# Fitting a minibinder to an archaeal lipoate–protein ligase

The site on this archaeal lipoate–protein ligase poses a mixed chemical problem: aromatic rings lie among charged side chains and exposed backbone. A binder has to cover the greasy parts without leaving polar groups buried and unpaired.

Target sequence: MKRAEYKVPGGKLLVAETEVKDGVLTTVKVTGDFFMHPEEAINDLEEALSGRDASQIDEIVEGFFRGKEITLFGVSEKDFAHVLKLTLES

Starting binder, a helical design of 88 residues: DEEEEEELEELLESLSPEELEEFYENLIEEVERLLERLKRSGGGDERLIRALEKLRRFLKDTGVEELSPKDMVKMIKFIRKIAREVMQ

In silico complex, binder last:
Amino acid sequence: MKRAEYKVPGGKLLVAETEVKDGVLTTVKVTGDFFMHPEEAINDLEEALSGRDASQIDEIVEGFFRGKEITLFGVSEKDFAHVLKLTLES
Amino acid sequence: DEEEEEELEELLESLSPEELEEFYENLIEEVERLLERLKRSGGGDERLIRALEKLRRFLKDTGVEELSPKDMVKMIKFIRKIAREVMQ
């Protein structure tokens, strides 16, 4: 698994771990000290990314949050995509 | 609404560090008061109680400098929504 940390400027810490095989995200884990409600939504985001082409992270994250009532403090929706893509650089 | 949100965001941006800290402390106190009211009613929505408990923990573990003005506006709206449900 590749791991990245991203301290959001003026915000909280995001940590992502990914595993990629043949350009596909086979494992996705996201943690951090941000607020998310409902708290289960993080598991749903991880599942929405799992099995998908790693080149589509931005679109998948944006689409996941669209139309859902998910409350975030300390990070923004785009920060999730950012930290995930950082795992692909290392 | 959006106009009200922009006005609140601008107000928060205008506060001195000391004023912002005091505002933050008052938010924590408001969350605690709502929690006590919900628990005292004996039939409070468990979902709301859990959400407020998580928010209280988050606020106590977070410095105000770790939240943007937009985050604070969203937080105020979140608290107000819960407060309206408590009053019903």

All structures and outcomes here are computed rather than measured, and real binding may differ. Each candidate is compared with the parent, the best design so far. Edited positions always belong to the binder.

## Candidate 1

Problem: Are Phe58His and Asp61Asn together affinity-enhancing, affinity-reducing or neutral?

Solution: Strongly affinity-reducing, by prediction. In helix 3, His58 keeps the phenylalanine's contacts with target Lys12, Phe34, Phe35 and Phe73, and Asn61 gains a backbone hydrogen bond to Lys12. Binder Glu66 no longer rests against that lysine. A polar ring may suit this greasy patch poorly, though neither edit is tested alone.

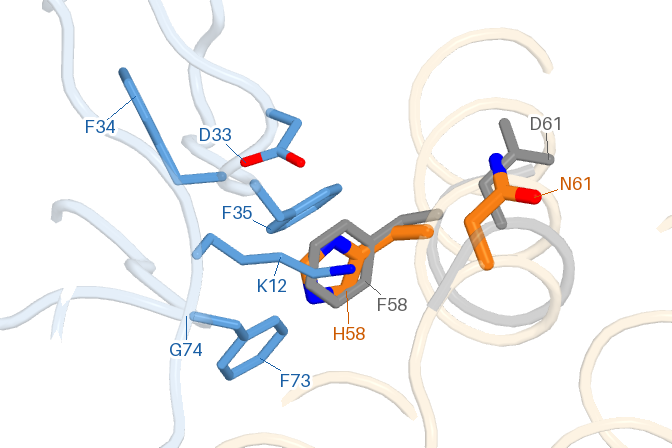
Phe58His and Asp61Asn near target Lys12, Phe34, Phe35 and Phe73, with old side chains gray, new ones orange and target residues blue. Throughout, dashed lines are the polar contacts of just the one model drawn; some don't hold up in repeat predictions, and the text doesn't count them.

## Candidate 2

Problem: What is the verdict on Leu55Arg with Phe58Met: tighter, looser or the same?

Solution: Much looser, as modelled. Both original residues lie against target Phe35 and Phe73. The candidate cannot be placed reliably, so its contacts are unknown, but adding a charge and removing a ring plausibly disrupts this hydrophobic cluster.

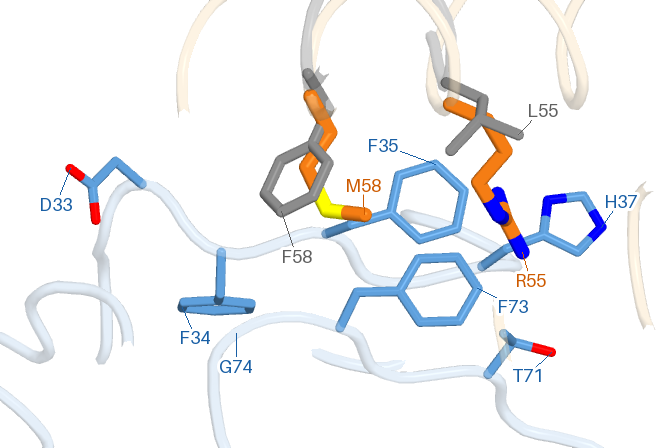
Leu55Arg and Phe58Met, laid onto the parent's pose, near target Phe34, Phe35 and Phe73.

## Candidate 3

Problem: Do Asp71Leu and Phe78Tyr improve affinity?

Solution: No, predicted affinity drops sharply. In helix 4, Leu71 touches target Phe73 and Gly74 but cannot make the aspartate's hydrogen bond to the Gly74 backbone. Tyr78 keeps target Thr71 and Phe73 while losing Phe35 and His37. Either loss could be responsible.

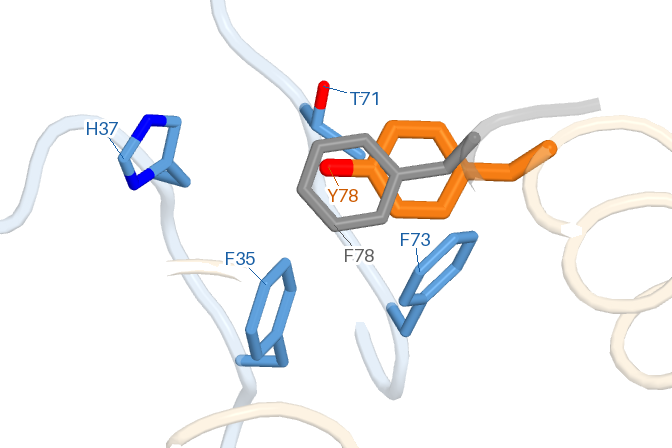
Phe78Tyr beside target Phe35, His37, Thr71 and Phe73.

## Candidate 4

Problem: Do Glu65Asp, Leu67Val, Ser68Thr and Lys74Gln damage the interface?

Solution: No, they are predicted to benefit binding, and this becomes the parent. Loop residue 67 trades contact with target Phe73 for a backbone-to-backbone hydrogen bond with Gly10. Asp65 still grazes Gly10, while Thr68 drifts clear. Gln74 gives up the lysine's hydrogen bond to the target Leu72 backbone and only brushes Phe73. The loop may sit better, but no single edit can take the credit.

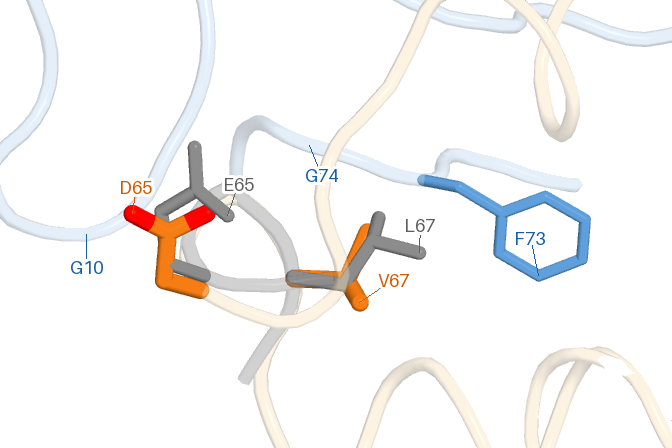
Leu67Val and Glu65Asp near target Gly10, Phe73 and Gly74.

## Candidate 5

Problem: Imagine the parent with Lys54Tyr and Met75Phe. How would its affinity compare?

Solution: Lower predicted affinity. Tyr54 reaches target Phe35 and keeps a hydrogen bond to the Met36 backbone, but loses the lysine's salt bridge to Glu39. Phe75 meets target Phe73, as methionine does. The missing charge or the extra bulk may be costly.

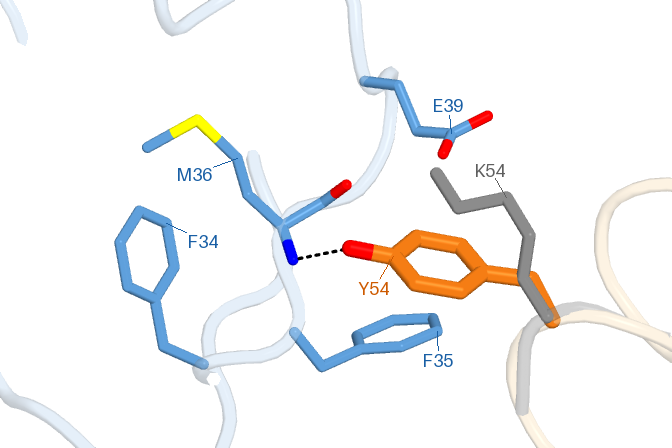
Lys54Tyr beside target Phe35, Met36 and Glu39.

## Candidate 6

Problem: Is complex formation favoured or disfavoured by Glu6Arg and Ile82Lys?

Solution: Favoured in the prediction, and both edits carry forward. Position 6, in helix 1, stays away from the target. Lys82 just reaches target His37, which isoleucine does not. So small a contact hardly explains the gain; the added positive charge might also contribute.

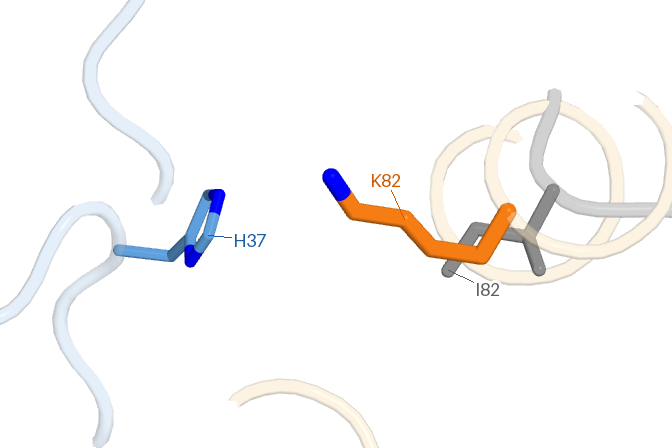
Ile82Lys near target His37.

## Candidate 7

Problem: How should Arg47His, Arg50Gly, Thr62Trp and Glu66His be categorised together?

Solution: Affinity-reducing, as computed. Salt bridges disappear from Arg47 to target Glu40, from Arg50 to Glu39, and from Glu66 to Lys7 and Lys12. Trp62 spreads over Lys12, Phe73 and Gly74 but loses the threonine's hydrogen bond to Lys12. The added surface apparently cannot repay the lost polar pairings.

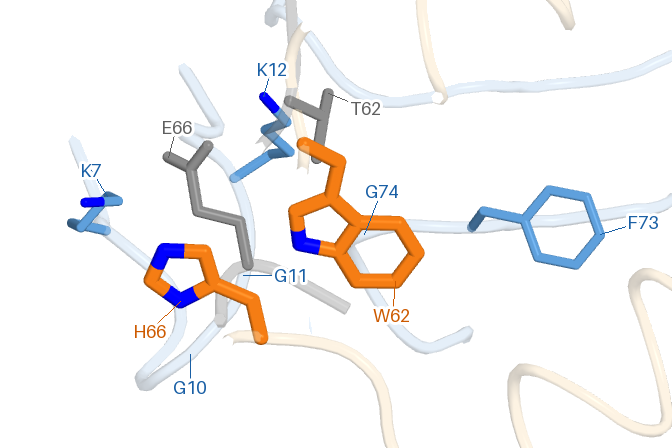
Thr62Trp and Glu66His near target Lys7, Gly10, Lys12 and Phe73.

## Candidate 8

Problem: Do Lys54Thr and Phe78Leu give tighter, looser or unchanged binding?

Solution: Far looser binding is predicted. Thr54 touches target Phe35 but abandons Glu39. Leu78 contacts Phe35 and Phe73, giving up the ring's hold on target His37 and Thr71. Both side chains are shorter and probably fall short of their former partners.

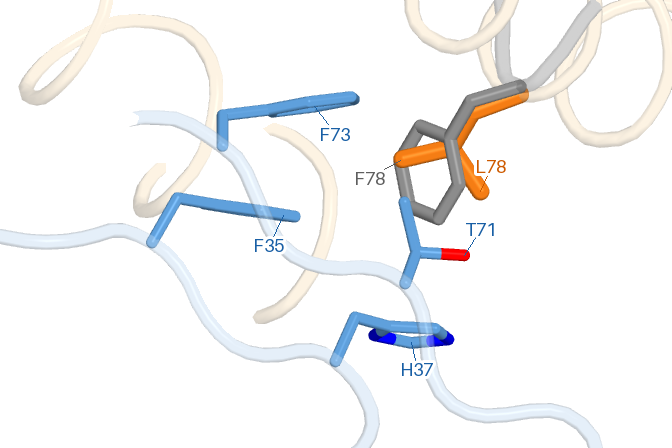
Phe78Leu beside target Phe35, His37, Thr71 and Phe73.

## Candidate 9

Problem: Does affinity improve with Ala51Gly and Leu55Val?

Solution: No, modelled affinity falls steeply. Gly51 loses the alanine's light contact with target Phe35 and His37, and Val55 reaches Phe35 but no longer Phe73. Trimming both may leave a gap, and glycine also tends to destabilise helices.

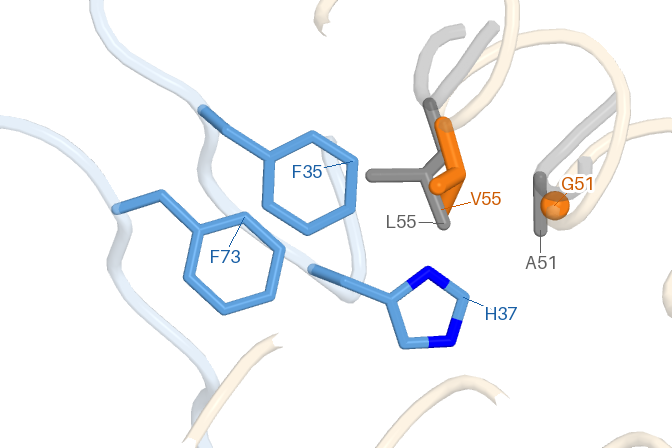
Leu55Val and Ala51Gly near target Phe35, His37 and Phe73.

## Candidate 10

Problem: Would Ile76Lys and Val86Ala harm the interface?

Solution: No, binding is expected to benefit, and this is the new parent. Neither helix 4 position makes lasting contact with the target before or after, so contacts do not explain the gain. An effect on the binder's own fold is possible.

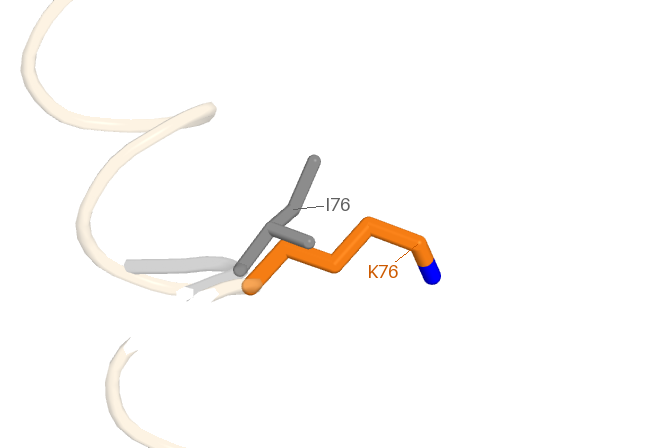
Ile76Lys, with no target residue close enough to be drawn.

## Candidate 11

Problem: Suppose the parent carries Phe78Tyr and Lys81Arg. How does its affinity compare?

Solution: It is predicted to be lower. Tyr78 contacts target Phe35, Thr71 and Phe73 but again misses His37. Arg81 only skims Thr71, losing the lysine's salt bridge to target Glu69. Keeping the charge does not guarantee keeping the pairing.

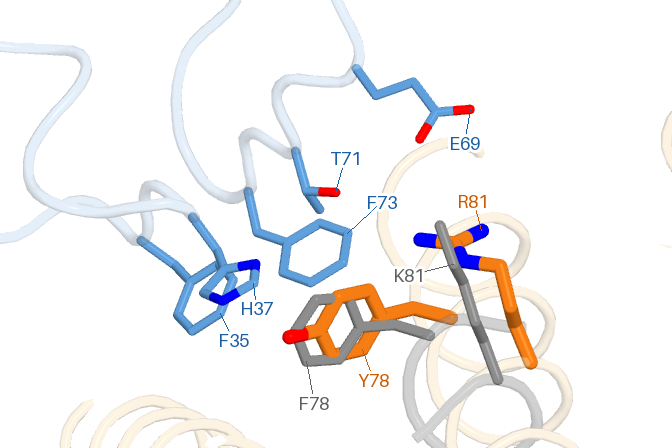
Phe78Tyr and Lys81Arg near target Phe35, His37, Glu69 and Thr71.

## Candidate 12

Problem: Do Thr62Trp and Glu66His, without the accompanying edits of candidate 7, favour the complex?

Solution: They disfavour it, by prediction. Trp62 adds a hydrogen bond to the target Gly10 backbone and covers Phe73 and Gly74. However, the polar links to Lys7 and Lys12 vanish, and binder Asp71 loses its hold on Phe73 and Gly74, perhaps crowded out by the indole. This pair is costly even with Arg47 and Arg50 retained.

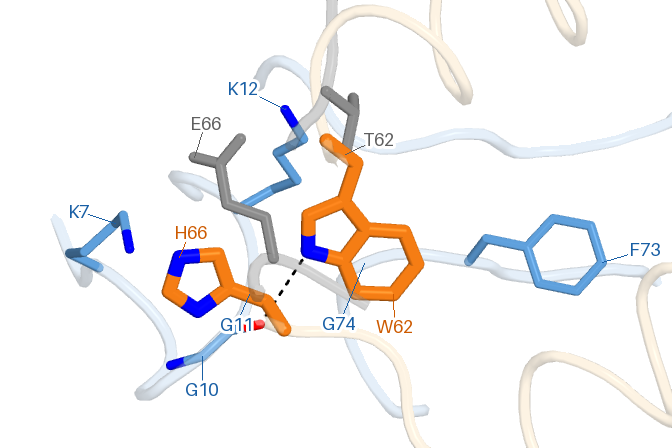
Thr62Trp and Glu66His beside target Lys7, Lys12, Phe73 and Gly74.

## Candidate 13

Problem: Are Glu22Ala and Arg47Glu affinity-enhancing, affinity-reducing or neutral?

Solution: About neutral in the model, so the parent stays. Position 22, in helix 2, is off the interface. Glu47 loses the arginine's salt bridge to target Glu40, and binder Arg50 and Lys54 lose theirs to Glu39. These bridges appear dispensable here, so their loss alone may not explain the earlier setbacks.

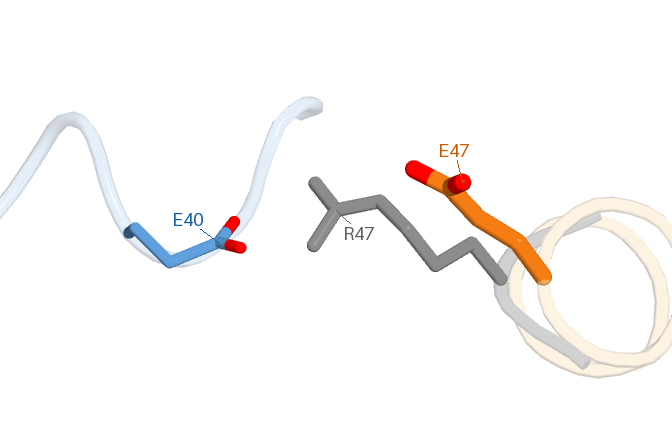
Arg47Glu near target Glu40.

## Candidate 14

Problem: What is the verdict on Lys54His with Met75Trp?

Solution: Much looser, by prediction. His54 exchanges target Glu39 for Phe35, while Trp75 keeps the methionine's contact with Phe73. Binder Glu66 loses its salt bridge to target Lys12, and Asp71 leaves Phe73. As in candidate 5, a large ring at 75 may unsettle its neighbours, but its effect cannot be separated from the edit at 54.

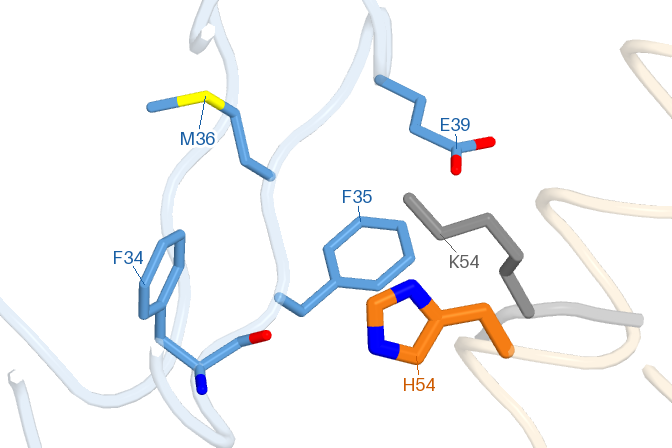
Lys54His beside target Phe35, Met36 and Glu39.

## Candidate 15

Problem: Do Leu55Val and Val67Ala raise affinity?

Solution: No, predicted affinity drops. Val55 again loses target Phe73. Ala67 touches that ring and makes a backbone hydrogen bond to Gly10, which Val67 only grazes in this parent. The repeated decline with Val55 suggests that leucine's reach matters.

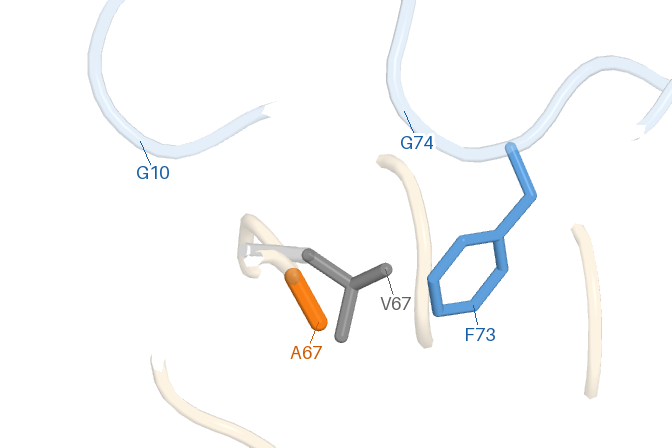
Val67Ala near target Gly10, Phe73 and Gly74.

## Candidate 16

Problem: Do Lys54Arg and Lys76Arg damage the interface?

Solution: No, predicted binding holds about level, and the parent is kept. Arg54 preserves the salt bridge to target Glu39, adding contact with Phe35 and a hydrogen bond to the Met36 backbone. Position 76 remains off the interface. The extra contacts bring no evident gain.

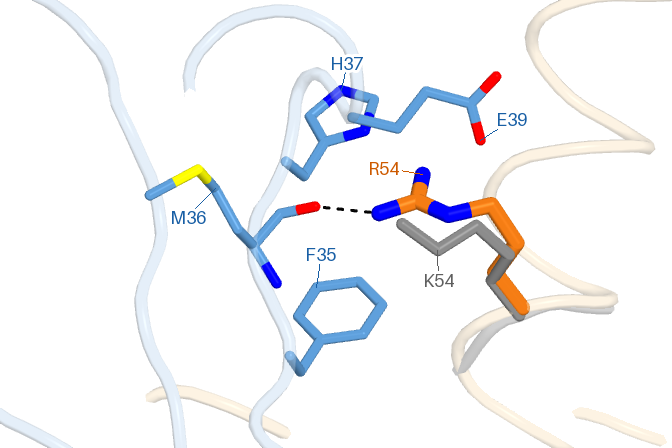
Lys54Arg beside target Phe35, Met36 and Glu39.

## The resulting design

Candidate 10 is the best overall, predicted to bind far better than the start and with a confidently modelled interface. It carries Glu6Arg, Glu65Asp, Leu67Val, Ser68Thr, Lys74Gln, Ile76Lys, Ile82Lys and Val86Ala.

Final sequence: DEEEERELEELLESLSPEELEEFYENLIEEVERLLERLKRSGGGDERLIRALEKLRRFLKDTGVDEVTPKDMVQMKKFIRKKAREAMQ

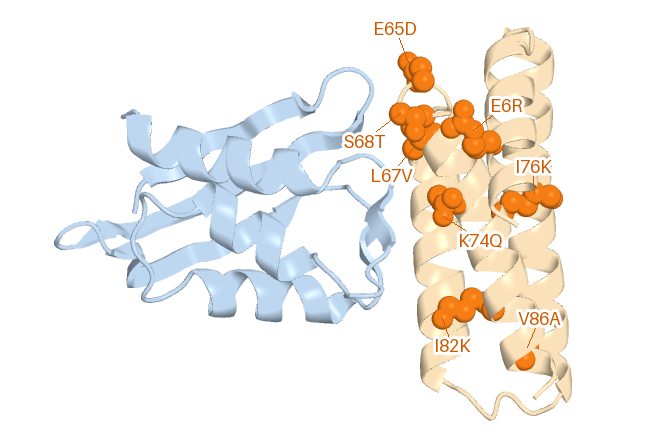
The final complex, with the target pale blue, the binder pale orange and side chains that differ from the start as orange spheres.

## What this target wants

The predictions favour a hydrophobic centre, with binder Leu55, Phe58, Met75 and Phe78 around target Phe35 and Phe73, and Phe78 also reaching His37 and Thr71. Candidates that shrink these residues, make them polar or put a ring at 75 all fare worse, though always alongside another edit.

Around that centre, they favour keeping binder Thr62 and Glu66 paired with target Lys12, Glu66 also with Lys7, Asp71 with the Gly74 backbone, and Lys81 with Glu69. Binder Lys82 hydrogen-bonds to target His37 in the final model. Position 54 appears to suit a long, positive side chain, either lysine or arginine, while the salt bridges from Arg47 and Arg50 look less essential.

The predicted gains come from edits at the rim or away from the interface. The models favour leaving the centre intact and avoiding bulky aromatics in place of its polar neighbours.